The target is a bacterial molybdopterin biosynthesis sulfur carrier protein: MKITVKLFAGFRDNRFKVAEQDVPEAATVSDILTALDISGPELGVALINGRHVPPEHVLVDGETLSLFPKVGGG

The starting antibody Fv, with heavy (H:) and light (L:) chains each numbered sequentially, is: VH: EVQLVQSGAEVKKPGASVKVSCKASGYLSKGDMIHWVRQAPGQGLEWIGGILYRDGDTFYRRKFQGRVTMTADTSTSTVYMELSSLRSEDTAVYYCARTLFTSGYLDYWGQGTLVTVSS VL: DVQVTQSPSSLSASVGDRVTITCRSSESLVDYDGKNYLSWYLHKPGKAPQLLIYEGSTRASGVPDRFSGSGSGTDFTLTISSLQPEDFATYYCQQMFAFPWTFGQGTKVEIK

The two are predicted to dock like this:
């Protein structure tokens, strides 16, 4: 199945801004993080179509996943 | 501490565009977003959209998609919101406000800019 | 879109009264990490809105102890334990769980 992945801030470094990804059926957000070499602690927010989702969220064909890193506390 | 200072009031005719500025006094980091919220007379607050200050990526409420453009000029620490094809119902006070993009709450607000669209 | 609805739309109260405002979301605003993506703001005419409460129950810096937020998921409450003269204002809840971010319609707290 195909999903669109958008990366923000430092996640773009040596990767991409936006890319279509071919992923196995029943792939999760965690599977995308692993494929991109992003550790769980680095993830600030994952959004599907602008909505917060957990790393265990099962992806659906045609979804757009946006990944934001953690930022320093203020 | 961040202070946000907005441009002055504007009076426009229907069909025109308006561009409101929001200048930060203080440092805006990589994780900062500037959002725009408006309040029409007698109405509540309405989120318009936001921009990641350093990256320039934008998020617009669907009803404004195609009429709103947000930009950032990091050299002057200023964010702009331009709204085109103005109508009388766009008469409102427009606020800019800051958040870290992963937290979502609006902690620092500009003073507001009244935009009046007179028919 | 996630809708948030406040109750009441307005109320009249006296200084010293306990005031309770509710905010109900069309969808749960709690994420897997236990955080509630709901904030409360105070707004006076001619002034910028002011953040009071974030993450459902955390007071923003400099906000007096008489303001408290409670609730989780879909039902949230802002309580002012003893209303002060400066608290006569309109109060808004806002969800930031999903774009578009949405505000409640507001609750106007007026002097009796």
């Amino acid at each position: 199945m195909k999903i669109t992945v958008k990366l923000f801030a430092g996640f773009r470094d040596n990767r991409f801004k936006v890319a279509e990804q071919d992923v196995p059926e029943a792939a999760t957000v965690s599977d995308i993080l692993t494929a991109l070499d992003i550790s769980g602690p680095e993830l600030g927010v994952a959004l599907i179509n602008g909505r917060h989702v957990p790393p265990e969220h099962v992806l659906v064909d045609g979804e757009t996943l946006s990944l934001f890193p953690k930022v320093g506390g203020g | 501490e961040v202070q946000l200072v907005q441009s002055g009031a504007e009076v426009k005719k229907p069909g025109a565009s308006v561009k409101v500025s929001c200048k930060a006094s203080g440092y805006l980091s990589k994780g900062d977003m500037i959002h725009w919220v408006r309040q029409a007379p007698g109405q509540g607050l309405e989120w318009i959209g936001g921009i990641l200050y350093r990256d320039g990526d934008t998020f617009y409420r669907r009803k404004f998609q195609g009429r709103v453009t947000m930009t950032a000029d990091t050299s002057t620490s200023t964010v702009y919101m331009e709204l085109s094809s103005l109508r009388s119902e766009d008469t409102a006070v427009y606020y800019c406000a800051r958040t870290l993009f992963t937290s979502g709450y609006l902690d620092y607000w500009g003073q507001g800019t009244l935009v009046t669209v007179s028919s | 879109d996630v809708q948030v609805t406040q109750s009441p739309s307005s109320l009249s109260a006296s200084v010293g009264d306990r005031v309770t405002i509710t905010c109900r979301s069309s969808e749960s605003l709690v994420d897997y990490d236990g955080k509630n993506y709901l904030s409360w703001y105070l707004h006076k005419p001619g002034k910028a809105p002011q953040l009071l409460i974030y993450e459902g129950s955390t007071r923003a810096s400099g906000v007096p102890d008489r303001f408290s937020g409670s609730g989780s998921g879909t039902d949230f409450t802002l309580t002012i334990s003893s209303l002060q003269p400066e608290d006569f204002a309109t109060y808004y809840c806002q969800q930031m769980f999903a774009f578009p971010w949405t505000f409640g319609q507001g609750t106007k707290v007026e002097i009796k």

All structures and binding effects described here are computed predictions, not laboratory measurements.

## Candidate 1

H:Phe101Val together with L:Tyr32Ile ranks lower than the starting design, which remains the baseline. In the baseline, H:Phe101 of CDR-H3 rests against the target's Phe68, Pro69 and Val71, while L:Tyr32 of CDR-L1 covers target Pro54 and Pro55. Smaller, branched side chains may cover these nonpolar patches less well than rings do. However, the candidate has no reliable modelled pose, and the two effects cannot be separated.

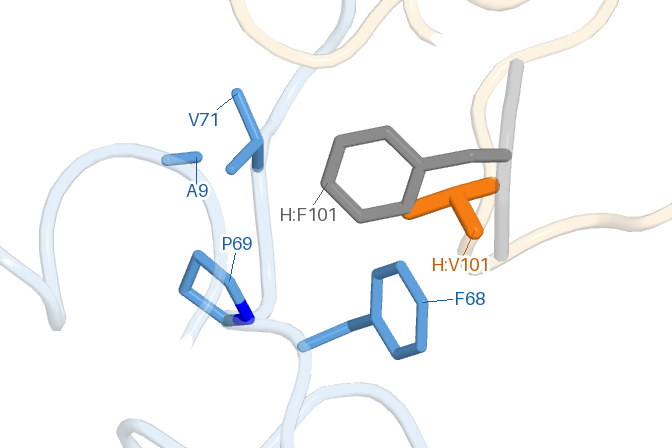
H:Phe101Val, with the old side chain in gray, the new one in orange, and target Ala9, Phe68, Pro69 and Val71 in blue. Each close-up shows one of several predicted models, with close polar atoms joined by dashes; the text counts only contacts that most of the models share.

## Candidate 2

H:Thr102Ile leaves predicted binding about the same and is not kept. Threonine in this CDR-H3 position touches target Gly44 and Val45, whereas isoleucine meets Phe68. Elsewhere, H:Lys30 gains contact with target Ala9 and a salt bridge to Asp13, and L:Asp31 reaches target His52. The gains and losses appear to balance.

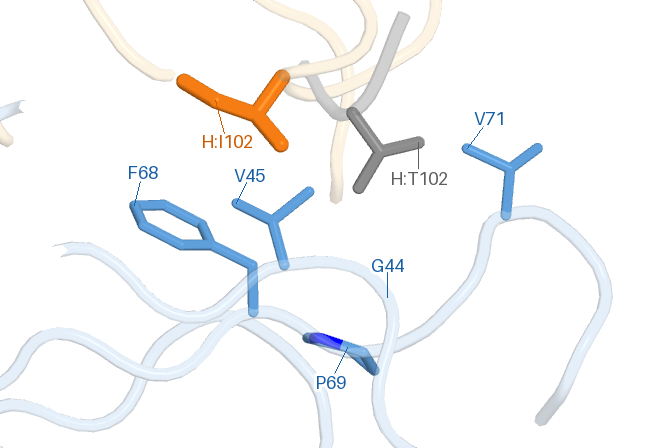
H:Thr102Ile beside target Gly44, Val45, Phe68, Pro69 and Val71.

## Candidate 3

H:Asp55Glu ranks level with the baseline, which stays in place. This CDR-H2 aspartate hydrogen-bonds to the backbone of target Ala9 and forms a salt bridge with Arg12. Glutamate, one carbon longer, simply leans on Ala9. The contacts do not explain why losing both polar interactions costs so little.

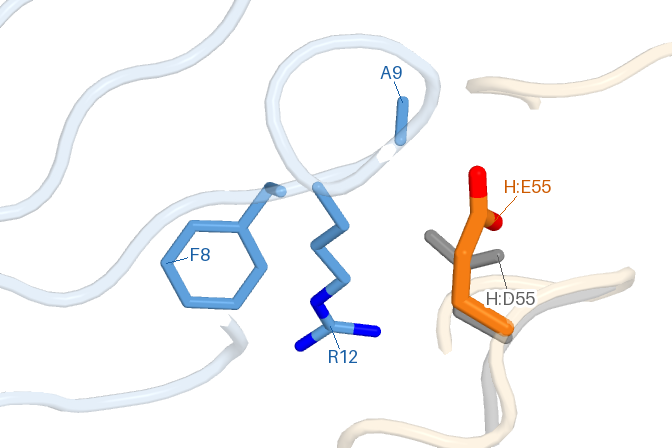
H:Asp55Glu near target Phe8, Ala9 and Arg12.

## Candidate 4

With H:Leu52Val, expected affinity is essentially unchanged, and so the baseline stands. Both side chains sit against target Phe8 from CDR-H2, and nearby H:Asp55 adds packing against target Arg12. A shorter hydrophobic residue seems sufficient here.

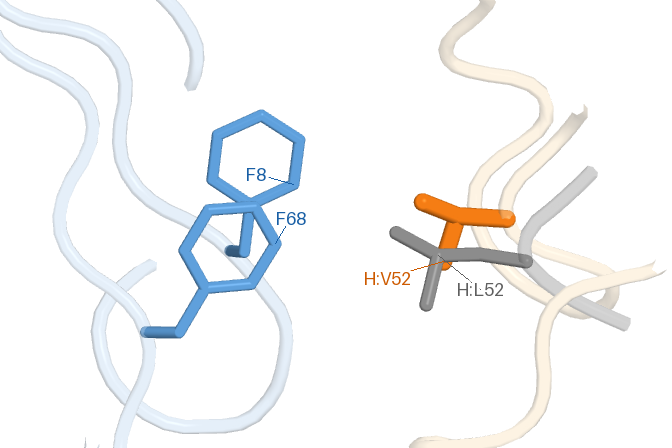
H:Leu52Val with target Phe8 and Phe68.

## Candidate 5

Combining L:Tyr32Gln with L:Ala98Tyr is predicted to diminish binding sharply, and neither is kept. The baseline places L:Tyr32 on target Pro54 and Pro55, and the small L:Ala98 of CDR-L3 against target Arg51. The candidate cannot be placed with confidence. Glutamine may be a poor partner for the prolines, tyrosine may crowd the arginine, or both.

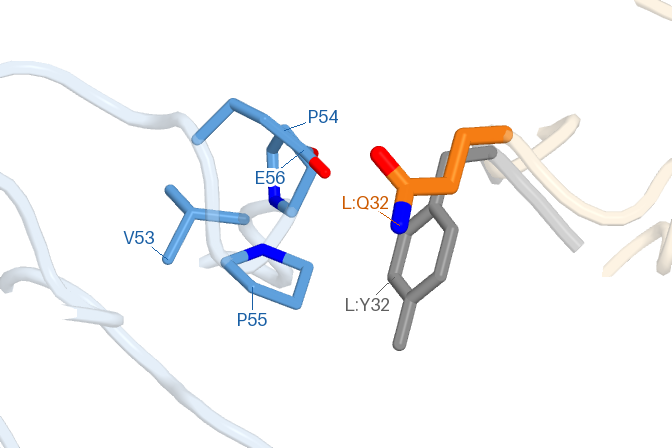
L:Tyr32Gln laid onto the baseline pose, with target Val53, Pro54, Pro55 and Glu56.

## Candidate 6

L:Met96Gly performs about as well as the baseline in silico and is not adopted. Methionine and glycine alike only graze target His52, which suggests that this long CDR-L3 side chain contributes little.

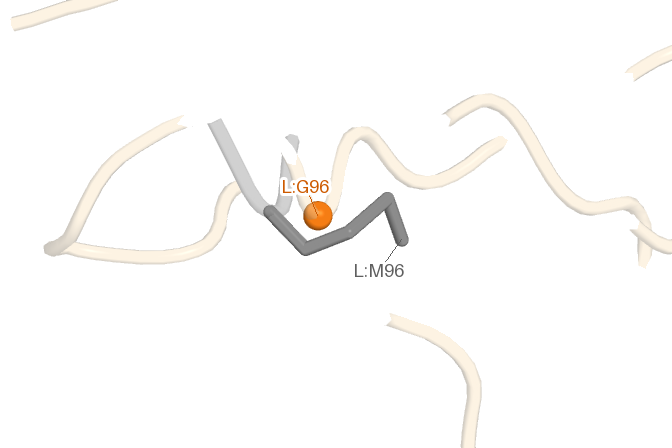
L:Met96Gly, with no target residue near enough to draw.

## Candidate 7

The pair H:Asp55Val and H:Phe59Met is expected to reduce affinity, so the baseline holds. In CDR-H2, valine cannot reproduce the aspartate's bonds to target Ala9 and Arg12, and methionine lacks the ring that H:Phe59 sets against target Phe8 and Phe68. Either loss could matter, but the new contacts are too uncertain to describe.

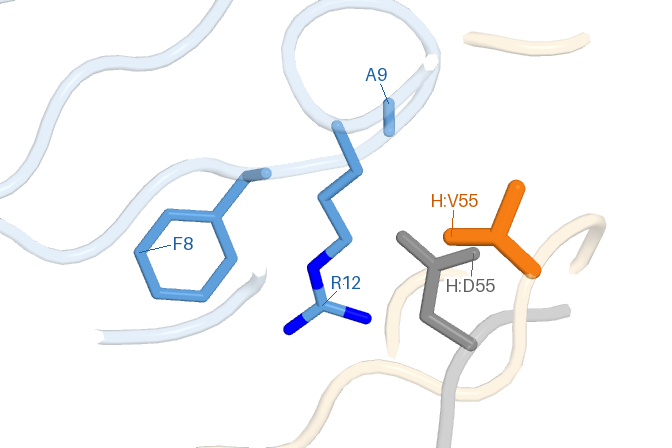
H:Asp55Val beside target Phe8, Ala9 and Arg12.

## Candidate 8

L:Tyr37Asp underperforms in silico and is dropped. The CDR-L1 tyrosine lies against target His52, while the aspartate variant yields no dependable pose. Because this replacement comes alone, the loss belongs to this position. A short, charged side chain is probably a poor substitute for a broad ring next to the histidine.

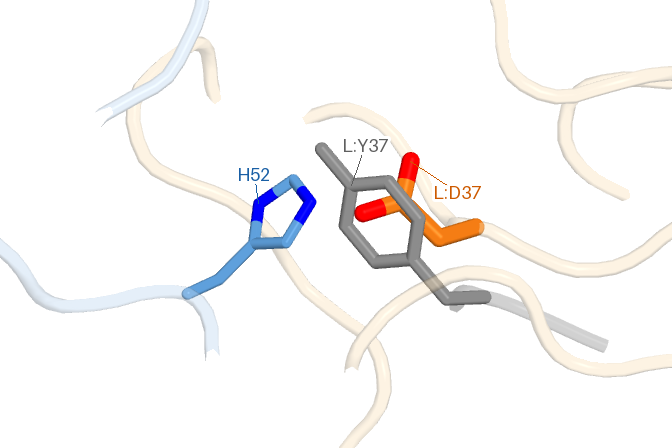
L:Tyr37Asp with target His52.

## Candidate 9

L:Trp101Leu makes little difference to the ranking and is not carried forward. Neither residue at this CDR-L3 position touches the target consistently. Elsewhere, H:Phe59 loses contact with target Phe8, H:Asp55 settles against target Arg12, and L:Phe97 gains a backbone hydrogen bond to target His52. These indirect shifts may offset one another.

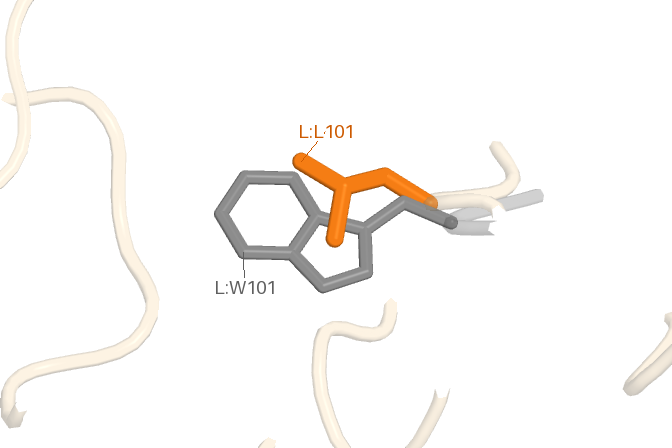
L:Trp101Leu, with no target residue within drawing range.

## Candidate 10

The candidate carrying L:Tyr37Gln and L:Ala98Trp is expected to be a much weaker binder and is set aside. It removes the ring beside target His52 and puts a very large side chain where alanine meets target Arg51. No trustworthy pose emerges. Lost packing would fit candidate 8 and crowding would fit candidate 5, so both may contribute.

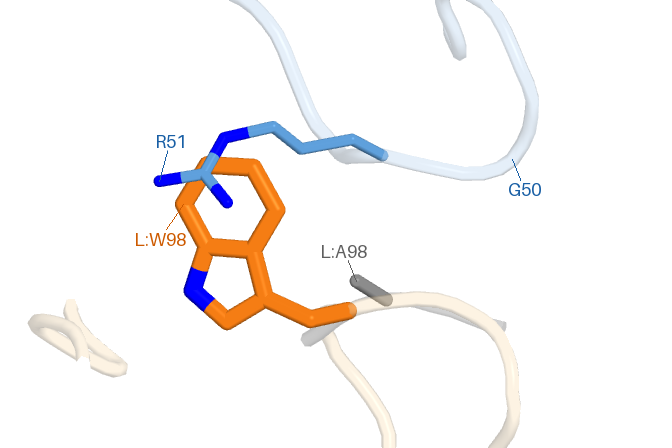
L:Ala98Trp laid onto the baseline pose, with target Gly50 and Arg51.

## Candidate 11

H:Asp55Glu plus H:Phe101Ile ranks alongside the baseline without displacing it. This time glutamate keeps the hydrogen bond to the target's Ala9 backbone and lies against Arg12. Isoleucine retains target Phe68 but gives up Pro69 and Val71, while H:Lys30 picks up target Ala9 and L:Tyr32 picks up target Val53. An aromatic ring therefore seems dispensable at H:101 in this setting.

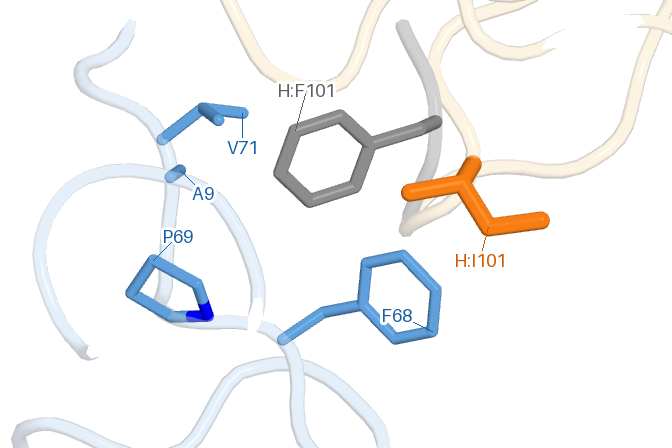
H:Phe101Ile among target Ala9, Phe68, Pro69 and Val71.

## Candidate 12

Pairing H:Leu52Val with L:Glu27Ile is predicted to diminish binding, and the baseline is retained. H:Leu52 normally contacts target Phe8, and L:Glu27 of CDR-L1 forms a salt bridge with target Arg51. The candidate's pose is unresolved, but isoleucine cannot make that bridge. Since H:Leu52Val alone is neutral, losing the glutamate is the likelier cause.

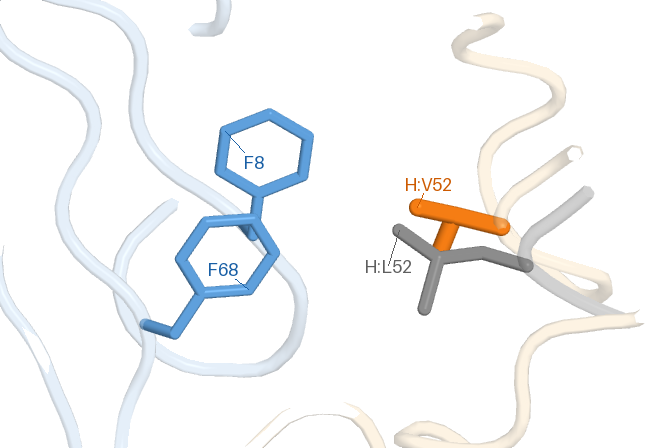
H:Leu52Val next to target Phe8 and Phe68.

## Candidate 13

L:Asp33Arg is expected to enhance affinity greatly and becomes the new baseline. The CDR-L1 aspartate has no consistent target contact, whereas arginine hydrogen-bonds to the backbone of target Gly44. Arginine is long and can donate hydrogen bonds to backbone carbonyls, which a charged aspartate cannot do. It plausibly gives this loop an extra anchor.

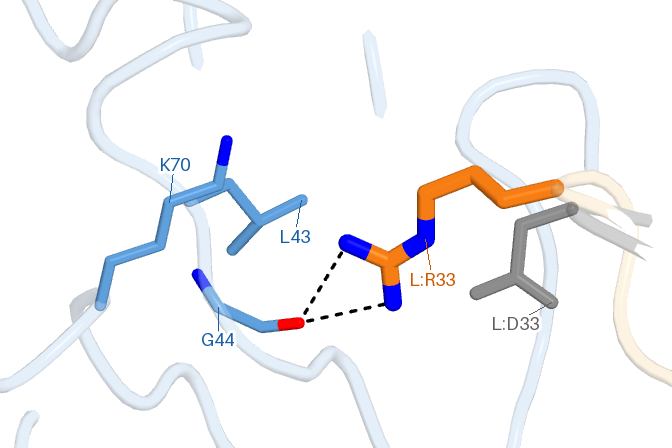
L:Asp33Arg with target Leu43, Gly44 and Lys70.

## Candidate 14

Adding H:Lys30Gln and H:Phe101Ile leaves predicted affinity about where it is, so neither is kept. In CDR-H1, lysine only brushes target Gly10, while glutamine rests on Ala9. H:Phe101 contacts target Phe68 in this baseline, and isoleucine touches both Phe68 and Leu47. Again, a sizeable aliphatic residue seems able to stand in for the ring.

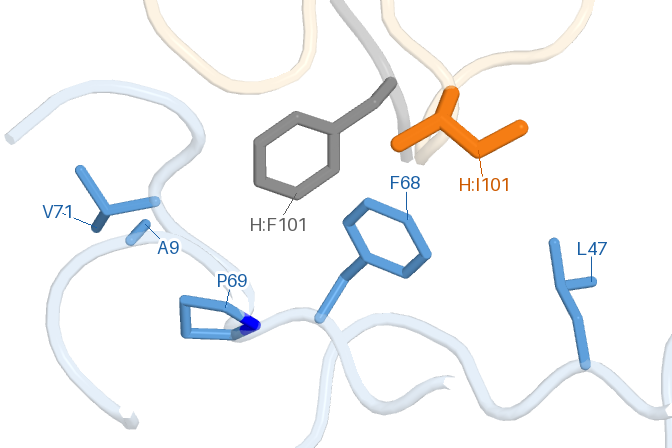
H:Phe101Ile near target Ala9, Leu47, Phe68, Pro69 and Val71.

## Candidate 15

H:Gly31Tyr is predicted to boost binding and joins L:Asp33Arg in the baseline. Glycine in CDR-H1 scarcely reaches target Val71, but tyrosine lies against it, probably burying more nonpolar surface. L:Arg33 also gains a hydrogen bond to the backbone of target Leu43. These gains apparently outweigh two possible costs: L:Arg33 now sits near the similarly charged target Lys70, and H:Asp55 loses its hydrogen bond to target Ala9.

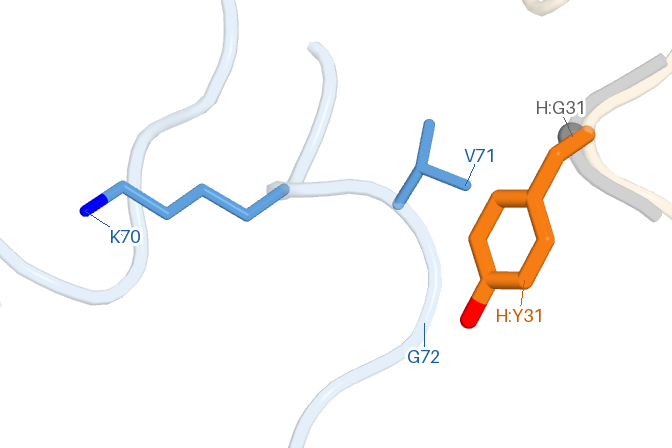
H:Gly31Tyr beside target Lys70, Val71 and Gly72.

## Candidate 16

L:Tyr32Phe with L:Ala98Tyr ranks far lower, leaving the baseline as it is. Phenylalanine still covers target Pro54 and Pro55, and the new tyrosine still meets target Arg51. However, L:Phe97 loses its backbone-to-backbone hydrogen bond with target His52, and H:Thr102 loses contact with target Gly44.

As in candidates 5 and 10, a large aromatic residue at L:98 accompanies a steep fall. Bulk here may push CDR-L3 away from the target backbone, although none of these candidates changes L:98 alone.

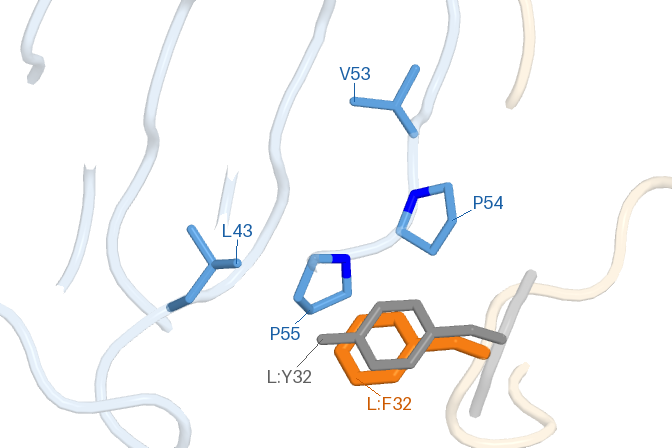
L:Tyr32Phe with target Leu43, Val53, Pro54 and Pro55.

## Candidate 17

H:Leu52Val combined with L:Met96Ala outperforms the baseline in silico, and both are kept. Valine preserves the contact with target Phe8, which H:Asp55 now also touches. Where methionine only skims target His52, L:Ala96 makes a backbone hydrogen bond to it.

The valine's earlier neutrality points toward the alanine, but that comparison uses a different baseline, so the gain belongs to the pair. Glycine at L:96 gives no benefit in candidate 6, so smallness alone seems insufficient. Alanine may free space while keeping the loop better ordered.

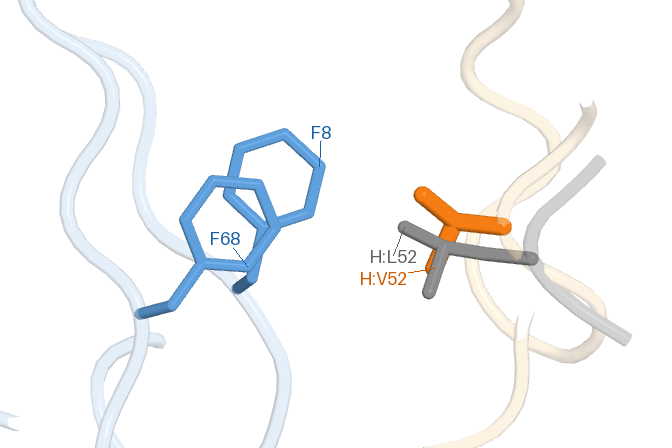
H:Leu52Val alongside target Phe8 and Phe68.

## The resulting design

Candidate 17 is the best overall. It carries H:Gly31Tyr, H:Leu52Val, L:Asp33Arg and L:Met96Ala, ranks far higher than the start, and has a confidently predicted interface.

Its sequence is: VH: EVQLVQSGAEVKKPGASVKVSCKASGYLSKYDMIHWVRQAPGQGLEWIGGIVYRDGDTFYRRKFQGRVTMTADTSTSTVYMELSSLRSEDTAVYYCARTLFTSGYLDYWGQGTLVTVSS VL: DVQVTQSPSSLSASVGDRVTITCRSSESLVDYRGKNYLSWYLHKPGKAPQLLIYEGSTRASGVPDRFSGSGSGTDFTLTISSLQPEDFATYYCQQAFAFPWTFGQGTKVEIK

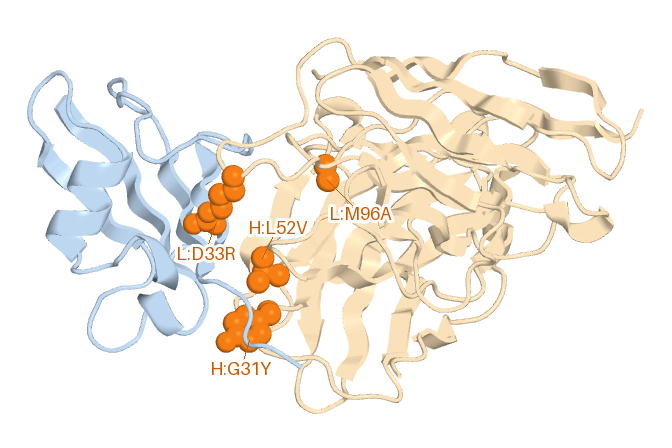
The whole final complex, with the target in pale blue, the binder in pale orange and the side chains that differ from the start as orange spheres.

## What this target wants from a binder

On the light chain, the predictions favor hydrogen bonds to the target's backbone. L:Arg33, the replacement with the largest predicted benefit, reaches target Leu43 and Gly44, while L:Phe97 and L:Phe99 pair their backbones with target His52 and Gly50. Alanines at L:96 and L:98 appear to suit this close approach. Around them, the favored design has rings at L:37 against target His52 and at L:32 against target Pro54 and Pro55, plus an acidic residue at L:27 facing target Arg51.

On the heavy chain, the predictions favor nonpolar coverage: tyrosine at H:31 on target Val71, valine or leucine at H:52 on target Phe8, and phenylalanine or isoleucine at H:101 on target Phe68. Acidic residues complement the neighboring basic patch, with H:Asp55 and H:Asp57 pairing with target Arg12, and H:Asp57 also with target Lys6. Glutamate is tolerated at H:55, as is isoleucine at H:102.

The predictions argue against aspartate at L:37. With less certainty, because the evidence comes from paired replacements, they also disfavor bulky aromatics at L:98 and loss of the charge at L:27. The combinations of H:Phe101Val with L:Tyr32Ile and of H:Asp55Val with H:Phe59Met are likewise expected to weaken binding.